The target is DNA ligase D 3'-phosphoesterase domain-containing protein.

Target sequence: MPIFVIHEHRAKKLHWDLRLESGGVLKSWAVPKQPPRSKNLKRLAISVEDHPKSYANFQGEIKEGYGKGRVRIWDKGNYSFESKSPKKLVFILQGKILKGKYCLIKADFKDSDDKKKNDQWLFFRIK

Starting binder sequence: DDEQTLEEMEAIARMIQRAVRDGVNNPRDFLEFLETLLQAFSEDTDPRFPRETERILRLAREAKRRMERILRNQ

Modelled complex:
């Protein structure tokens, strides 16, 4: 089964990175607030660059650049897709913290803004 | 915690309002988003913020009716 990891990143701004192993890489979203443990929380999530699969095990300090700060594994486990489309992912997390059915759904509805990438999603628990 | 939840709910309300105001590239994609959102907020209302939940539900229902009308008239 593919893995997921959630890194807690104590950089200039604290955030969490959700990473889903898919297609040989870690598909990744930055979550500015703690990932949702309860169904009433609907988190904004920003899709970001893919990461190598080996990054799933990373913990430690990033010493340079915009990501400078401390990274730790906040949650880790296996996951499976229930459904998958370019704009909506429904998946089951088997983590130590996050357990259950989750949704990532793209929240950008208009093409091209010169300042904006189509990178905003909502992340929340269904069940 | 409370402030974080309110900020997120306001951001969601703004997403819906902005999409209705500015138009969307694909009404069916926006409709799927609205249906997903309606289900999520209807099933899991935060008892601390009932007015904000109701606002989102109202905005989502209104937007959904608009998208259904657009799809019907194409």
């Amino acid at each position: 089964m593919p893995i997921f990891v959630i890194h807690e990143h104590r950089a200039k701004k604290l955030h969490w990175d959700l990473r889903l192993e898919s297609g040989g890489v870690l598909k990744s979203w930055a979550v500015p607030k703690q990932p949702p443990r309860s169904k009433n929380l609907k988190r904004l999530a920003i899709s970001v660059e893919d990461h190598p699969k080996s990054y799933a095990n990373f913990q430690g300090e990033i010493k340079e650049g915009y990501g400078k700060g401390r990274v730790r594994i906040w949650d880790k486990g296996n996951y499976s897709f229930e459904s998958k489309s370019p704009k909506k992912l429904v998946f089951i997390l088997q983590g130590k913290i996050l357990k259950g059915k989750y949704c990532l759904i793209k929240a950008d509805f208009k093409d091209s803004d010169d300042k904006k990438k189509n990178d905003q999603w909502l992340f929340f628990r269904i069940k | 915690d409370d402030e974080q939840t309110l900020e997120e709910m306001e951001a969601i309300a703004r997403m819906i309002q902005r999409a209705v105001r500015d138009g969307v590239n694909n009404p069916r994609d926006f409709l799927e988003f609205l249906e997903t959102l309606l289900q999520a907020f209807s099933e899991d209302t935060d008892p601390r913020f009932p007015r904000e939940t109701e606002r989102i539900l109202r905005l989502a229902r209104e937007a959904k009716r608009r998208m259904e009308r657009i799809l019907r008239n194409q």

Every structure described here, like every gain, loss or lack of change, is a computational estimate rather than a measurement.

## Candidate 1: position 8

The binder changes from E to V at position 8, in helix 1, where E8 lies against target R43 and forms a salt bridge with it. The mutation is computed to be unfavorable, so the starting design remains the parent sequence. No reliable pose emerges, but valine's inability to pair with a positive charge is a plausible cause.

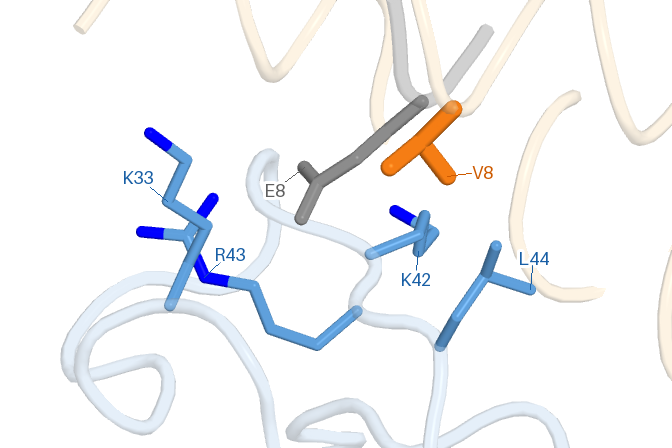
E to V at position 8, with the old side chain in gray, the new one in orange and target K33, K42, R43 and L44 in blue. Dashes in these pictures mark polar contacts in a single prediction; the discussion ignores those that don't recur across predictions.

## Candidate 2: positions 32 and 33

Helix 2 takes E to N at position 32 and F to V at position 33. E32 only grazes target K88 and I105, while F33 covers target I105, A107, F109 and L122. The pair is computed to be about neutral and is not kept. In a shifted pose, N32 hydrogen-bonds to K88 and V33 reaches only I105 and F109. New contacts from the binder's N-terminus may offset the smaller hydrophobic footprint.

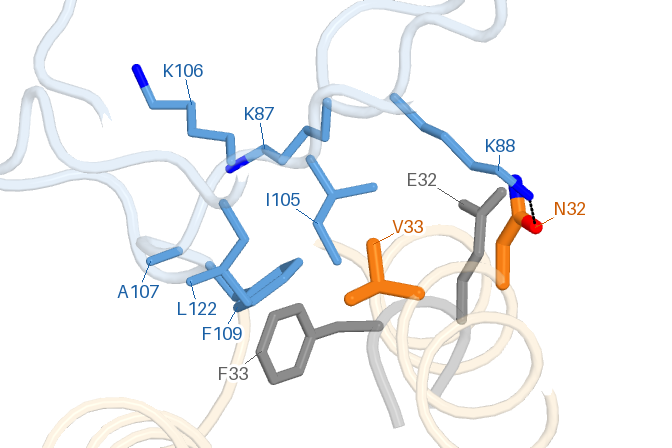
E to N at position 32 and F to V at position 33, with target K88, I105, F109 and L122.

## Candidate 3: positions 25 and 40

This candidate combines N to Y at position 25 with A to V at position 40. Loop residue N25 touches target K110 and hydrogen-bonds to D111 and the F109 backbone; A40, in helix 2, rests on target F124. It is expected to be a much weaker binder and is dropped. Without a dependable pose, neither mutation can be singled out.

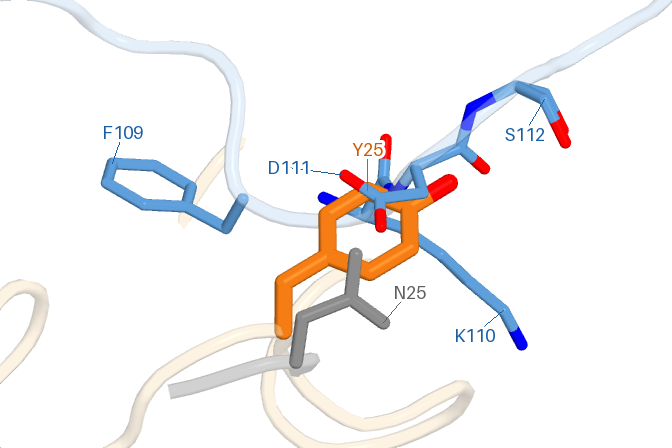
N to Y at position 25, laid onto the earlier pose, with target F109, K110 and D111.

## Candidate 4: position 8

E to S at position 8 replaces the binder's salt-bridge partner for target R43. A weaker binder is expected, and the parent sequence stands. S8 hydrogen-bonds to the backbone of target K42, which apparently does not make up for the lost charge pair.

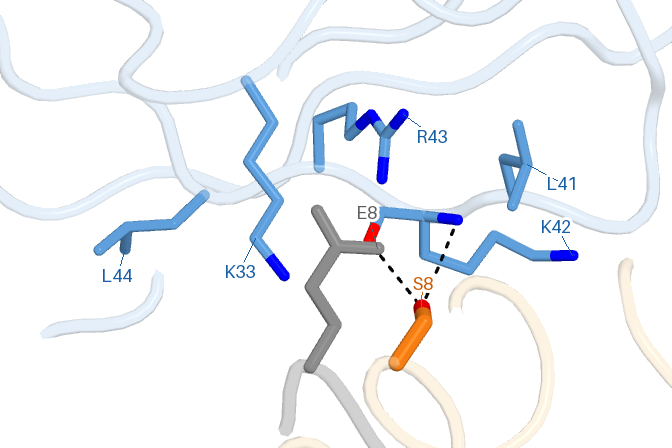
E to S at position 8, with target K42 and R43.

## Candidate 5: position 19

In helix 1, A to G at position 19 removes a methyl group that sits against target F109. This is computed to be favorable and enters the parent sequence. G19 hardly reaches F109, but binder R18 now meets that ring and bonds to the target K117 backbone, while binder M15 reaches target L122. The smaller residue may let the helix settle differently, at the cost of contacts from the following loop.

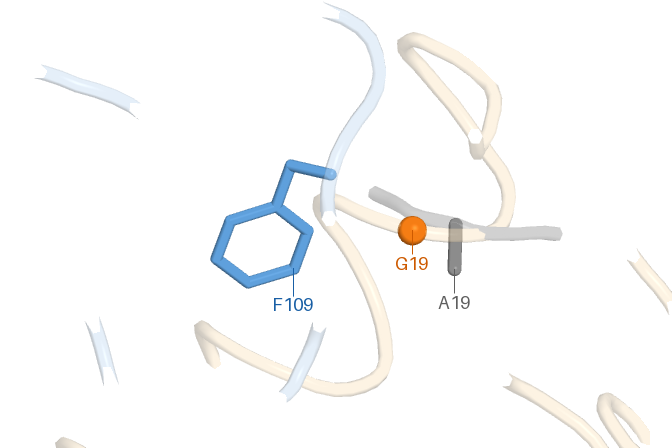
A to G at position 19, with target F109.

## Candidate 6: position 42

S to E at position 42 alters a helix 2 residue with no lasting target contact. The candidate is expected to be a stronger binder and is carried forward. E42 makes no stable contact either, though binder R18 gains target K116 and the binder A40 backbone bonds to target K42. Better helix formation or distant attraction to this lysine-rich surface could contribute.

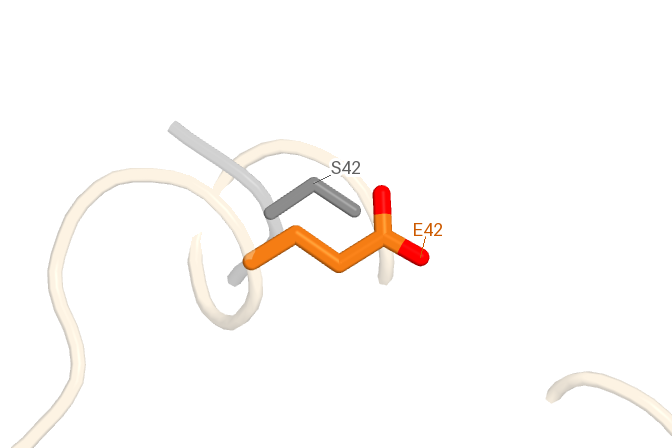
S to E at position 42, with no target residue close enough to draw.

## Candidate 7: position 23

The mutation is G to L at position 23, in the loop after helix 1, where G23 shares a backbone-to-backbone hydrogen bond with target K110. It is computed to be strongly unfavorable and is discarded. L23 has no persistent target contact, and binder M15 and R18 leave target F109. The turn probably needs a backbone shape that glycine adopts more easily than leucine.

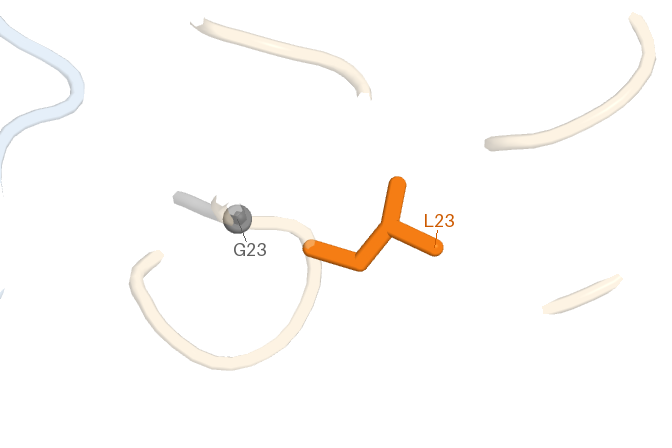
G to L at position 23, with the old binder laid onto the new pose and no target residue in range.

## Candidate 8: position 45

T to P at position 45 falls in the loop after helix 2, where T45 just brushes target N40. A stronger binder is expected, and the proline is kept. P45 is equally peripheral, but binder M15, R18 and F30 gain contacts with target A107, Q120 and F109, respectively. Proline may stiffen the loop in a useful shape; its own contacts do not explain the gain.

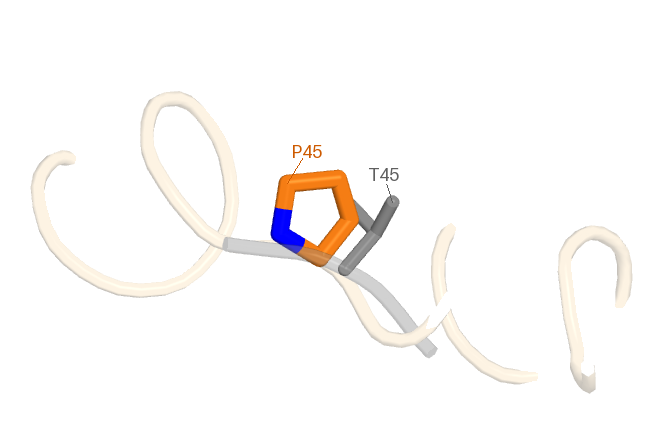
T to P at position 45, with no target residue near enough to show.

## Candidate 9: position 33

F to N at position 33 puts a small amide in place of the ring covering target I105, A107, F109 and L122. The effect is computed to be highly unfavorable, so F33 stays. N33 still touches I105 and bonds to the backbone of target K87 and K106. These polar links seem a poor exchange for burying a hydrophobic patch.

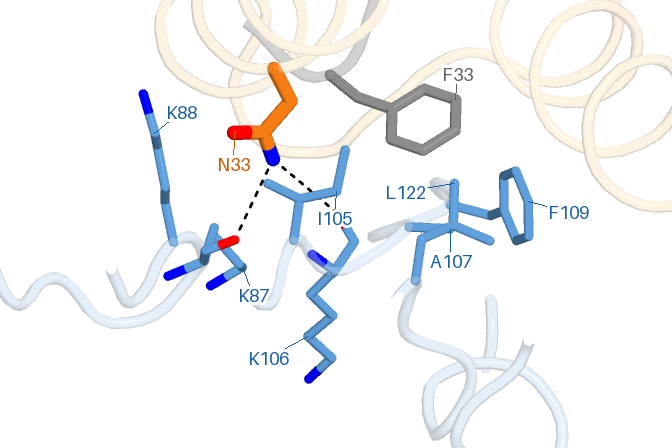
F to N at position 33, with target K87, I105, K106 and L122.

## Candidate 10: positions 32 and 44

E to L at position 32 accompanies D to N at position 44. E32 skims target K88 and I105, while loop residue D44 forms a salt bridge with target K39 and bonds through its backbone to target K42. Together they are computed to be favorable, and both join the parent sequence. L32 nestles against K88 and I105; N44 keeps its neighbors but loses the salt bridge. Added nonpolar contact is a plausible reason, although neither mutation is tested alone.

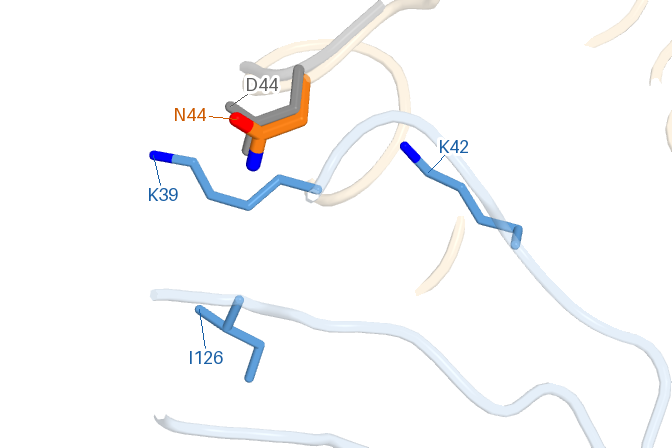
D to N at position 44, with target K39, K42 and I126.

## Candidate 11: position 41

F to D at position 41 replaces a helix 2 ring that lies along target K42. This candidate is expected to be a weaker binder and is set aside. D41 loses K42 and only grazes target N40, suggesting that the lysine's hydrocarbon stem is better served by a broad nonpolar partner than by a short acid.

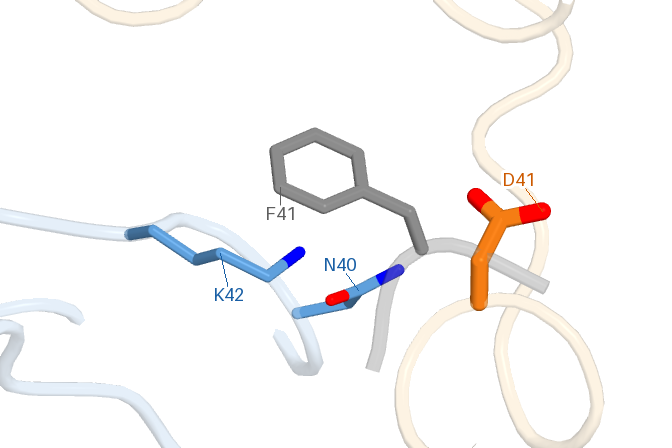
F to D at position 41, with target N40 and K42.

## Candidate 12: position 33

The binder takes F to M at position 33, where the ring now contacts target I105, K106, A107 and L122. The mutation is computed to be unfavorable and is not adopted. M33 retains only I105 and A107. Hydrophobicity alone appears insufficient, and the earlier tolerance of valine comes with another mutation and a shifted pose.

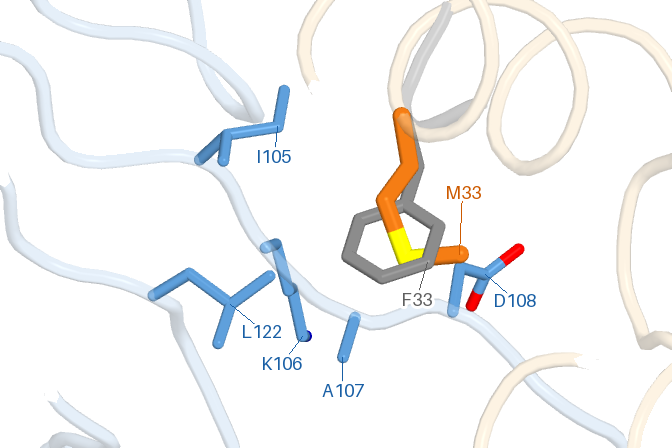
F to M at position 33, with target I105, K106, A107 and L122.

## Candidate 13: position 8

E to D at position 8 shortens an acid that touches target K33, pairs with R43 and bonds to the L44 backbone. Binding is expected to be about the same, and E8 is retained. D8 forms salt bridges with K33 and R43 and bonds to the target K42 backbone. Set beside valine and serine, this suggests that negative charge matters more here than length.

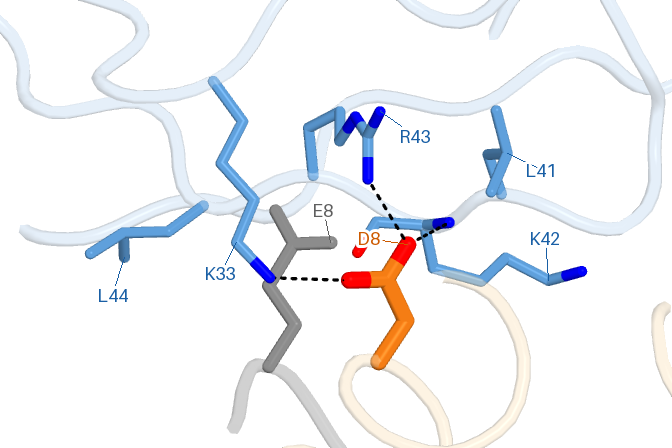
E to D at position 8, with target K33, K42, R43 and L44.

## Candidate 14: position 44

N to H at position 44 changes the loop residue that leans on target K39 and bonds to target K42. The swap is computed to be roughly neutral, leaving the parent sequence unchanged. H44 preserves these contacts, though binder D46 loses its hydrogen bond to target N40. The K42 bond uses the binder's backbone, which may explain the tolerance.

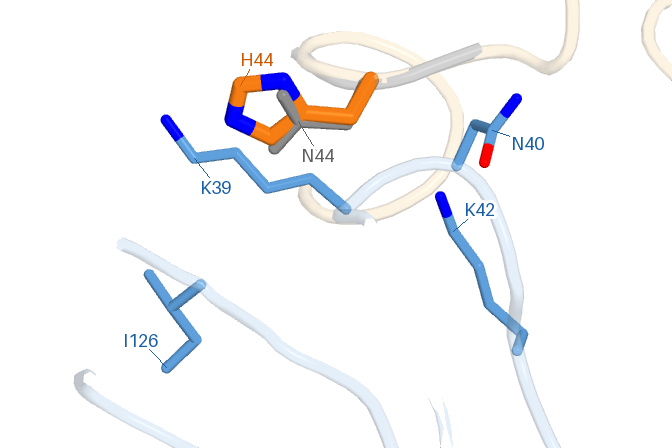
N to H at position 44, with target K39, N40 and K42.

## Candidate 15: position 40

A to L at position 40 enlarges the side chain facing target F124. A far weaker binder is expected, and alanine stays. L40 touches target K42 as well as F124, while binder Q4 and E8 rearrange their contacts. The extra bulk probably disturbs a close fit, which could also apply to the earlier valine here.

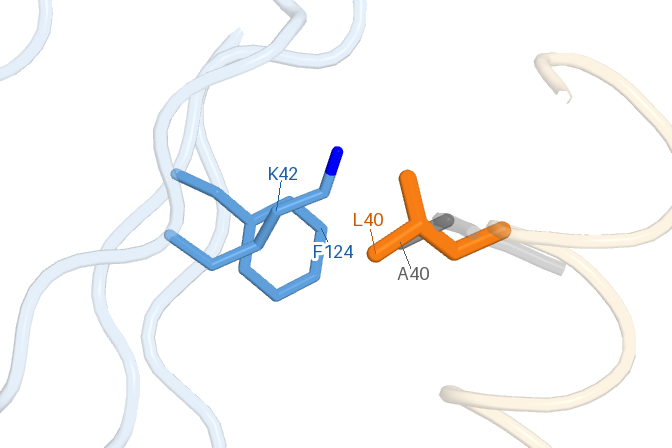
A to L at position 40, with target K42 and F124.

## Candidate 16: position 4

Early in helix 1, Q to Y at position 4 replaces a residue resting on target K33. Little change in binding is expected, and the mutation is not carried forward. Y4 also rests on K33, so either side chain seems able to supply this contact.

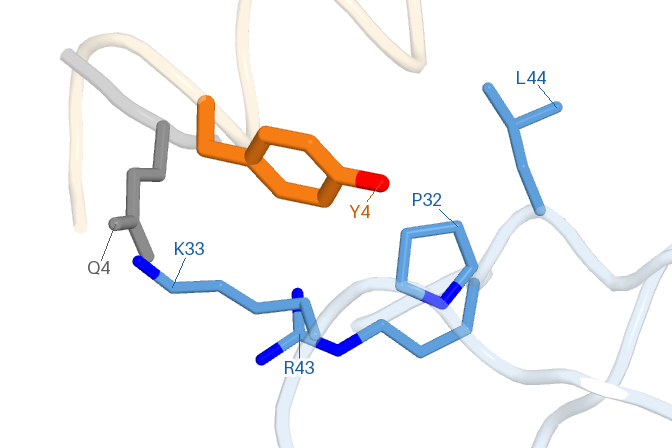
Q to Y at position 4, with target P32, K33 and R43.

## Candidate 17: positions 25 and 36

N to W at position 25 comes with T to E at position 36. N25 bonds to the target F109 backbone; T36, in helix 2, bonds to target K88 and fits against I105 and F124. The combination is computed to be strongly unfavorable and is dropped. W25 keeps the bond and lies against F109 and K110, while E36 pairs with K88 but leaves F124. Binder E8 also loses its salt bridge to target R43. These losses may outweigh the gains, but either mutation could be responsible.

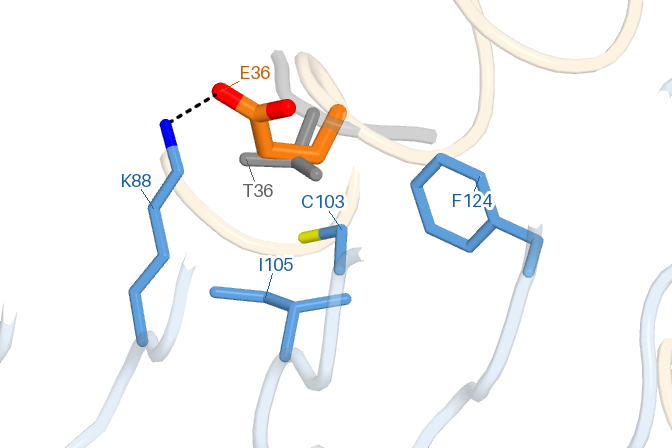
T to E at position 36, with target K88, C103, I105 and F124.

## Candidate 18: positions 5 and 48

T to Y at position 5 is paired with R to I at position 48. T5, in helix 1, scarcely reaches target L41, and loop residue R48 brushes target N40 and L41. The candidate is expected to be a much weaker binder and is not kept. Both new side chains meet N40, and Y5 also meets L41, but binder E8 loses its bond to target L44. The contacts do not clearly explain so large a drop or assign it to either mutation.

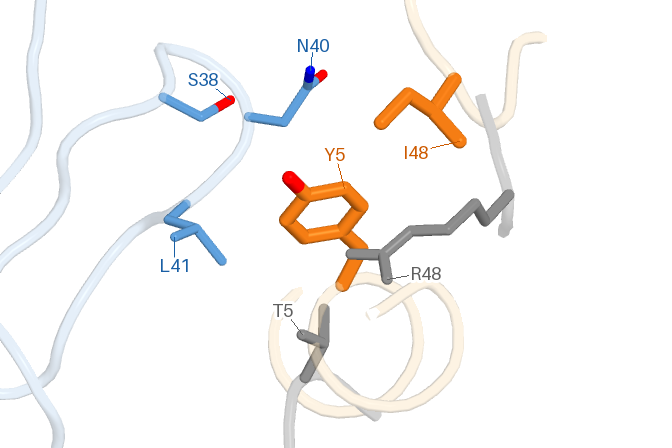
T to Y at position 5 and R to I at position 48, with target S38, N40 and L41.

## The resulting design

The best design overall is candidate 10: DDEQTLEEMEAIARMIQRGVRDGVNNPRDFLLFLETLLQAFEENPDPRFPRETERILRLAREAKRRMERILRNQ

It carries A to G at position 19, E to L at position 32, S to E at position 42, D to N at position 44 and T to P at position 45. Its interface is confidently modelled, and it is expected to be a much stronger binder than the starting design.

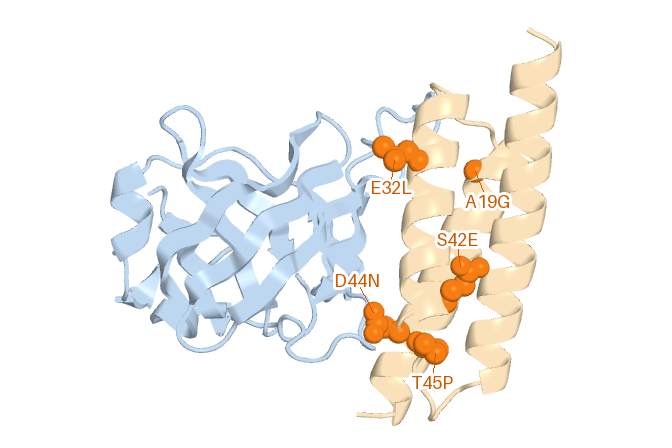
The final complex, with the target in pale blue, the binder in pale orange and side chains that differ from the start as orange spheres.

The predictions favor a largely nonpolar helix 2 face against the target strands bearing I105, L122 and F124. On the binder, that means phenylalanine at 33 and a small alanine at 40, supported by L32, T36 and L37, with F41 along target K42. Helix 1 contributes I12 and M15 against target L122 and does best with an acid at 8 beside target R43. Glycine at 19 and 23 is favored near target F109 and K110, while binder E42 and P45 appear to help indirectly. Positions 4 and 44 tolerate the alternatives tried.

The predictions argue against removing the charge at 8, adding bulk at 23 or 40, and placing short polar residues at 33 or 41. Large aromatics at 5 or 25, glutamate at 36 and isoleucine at 48 also warrant caution, although each appears only alongside another mutation.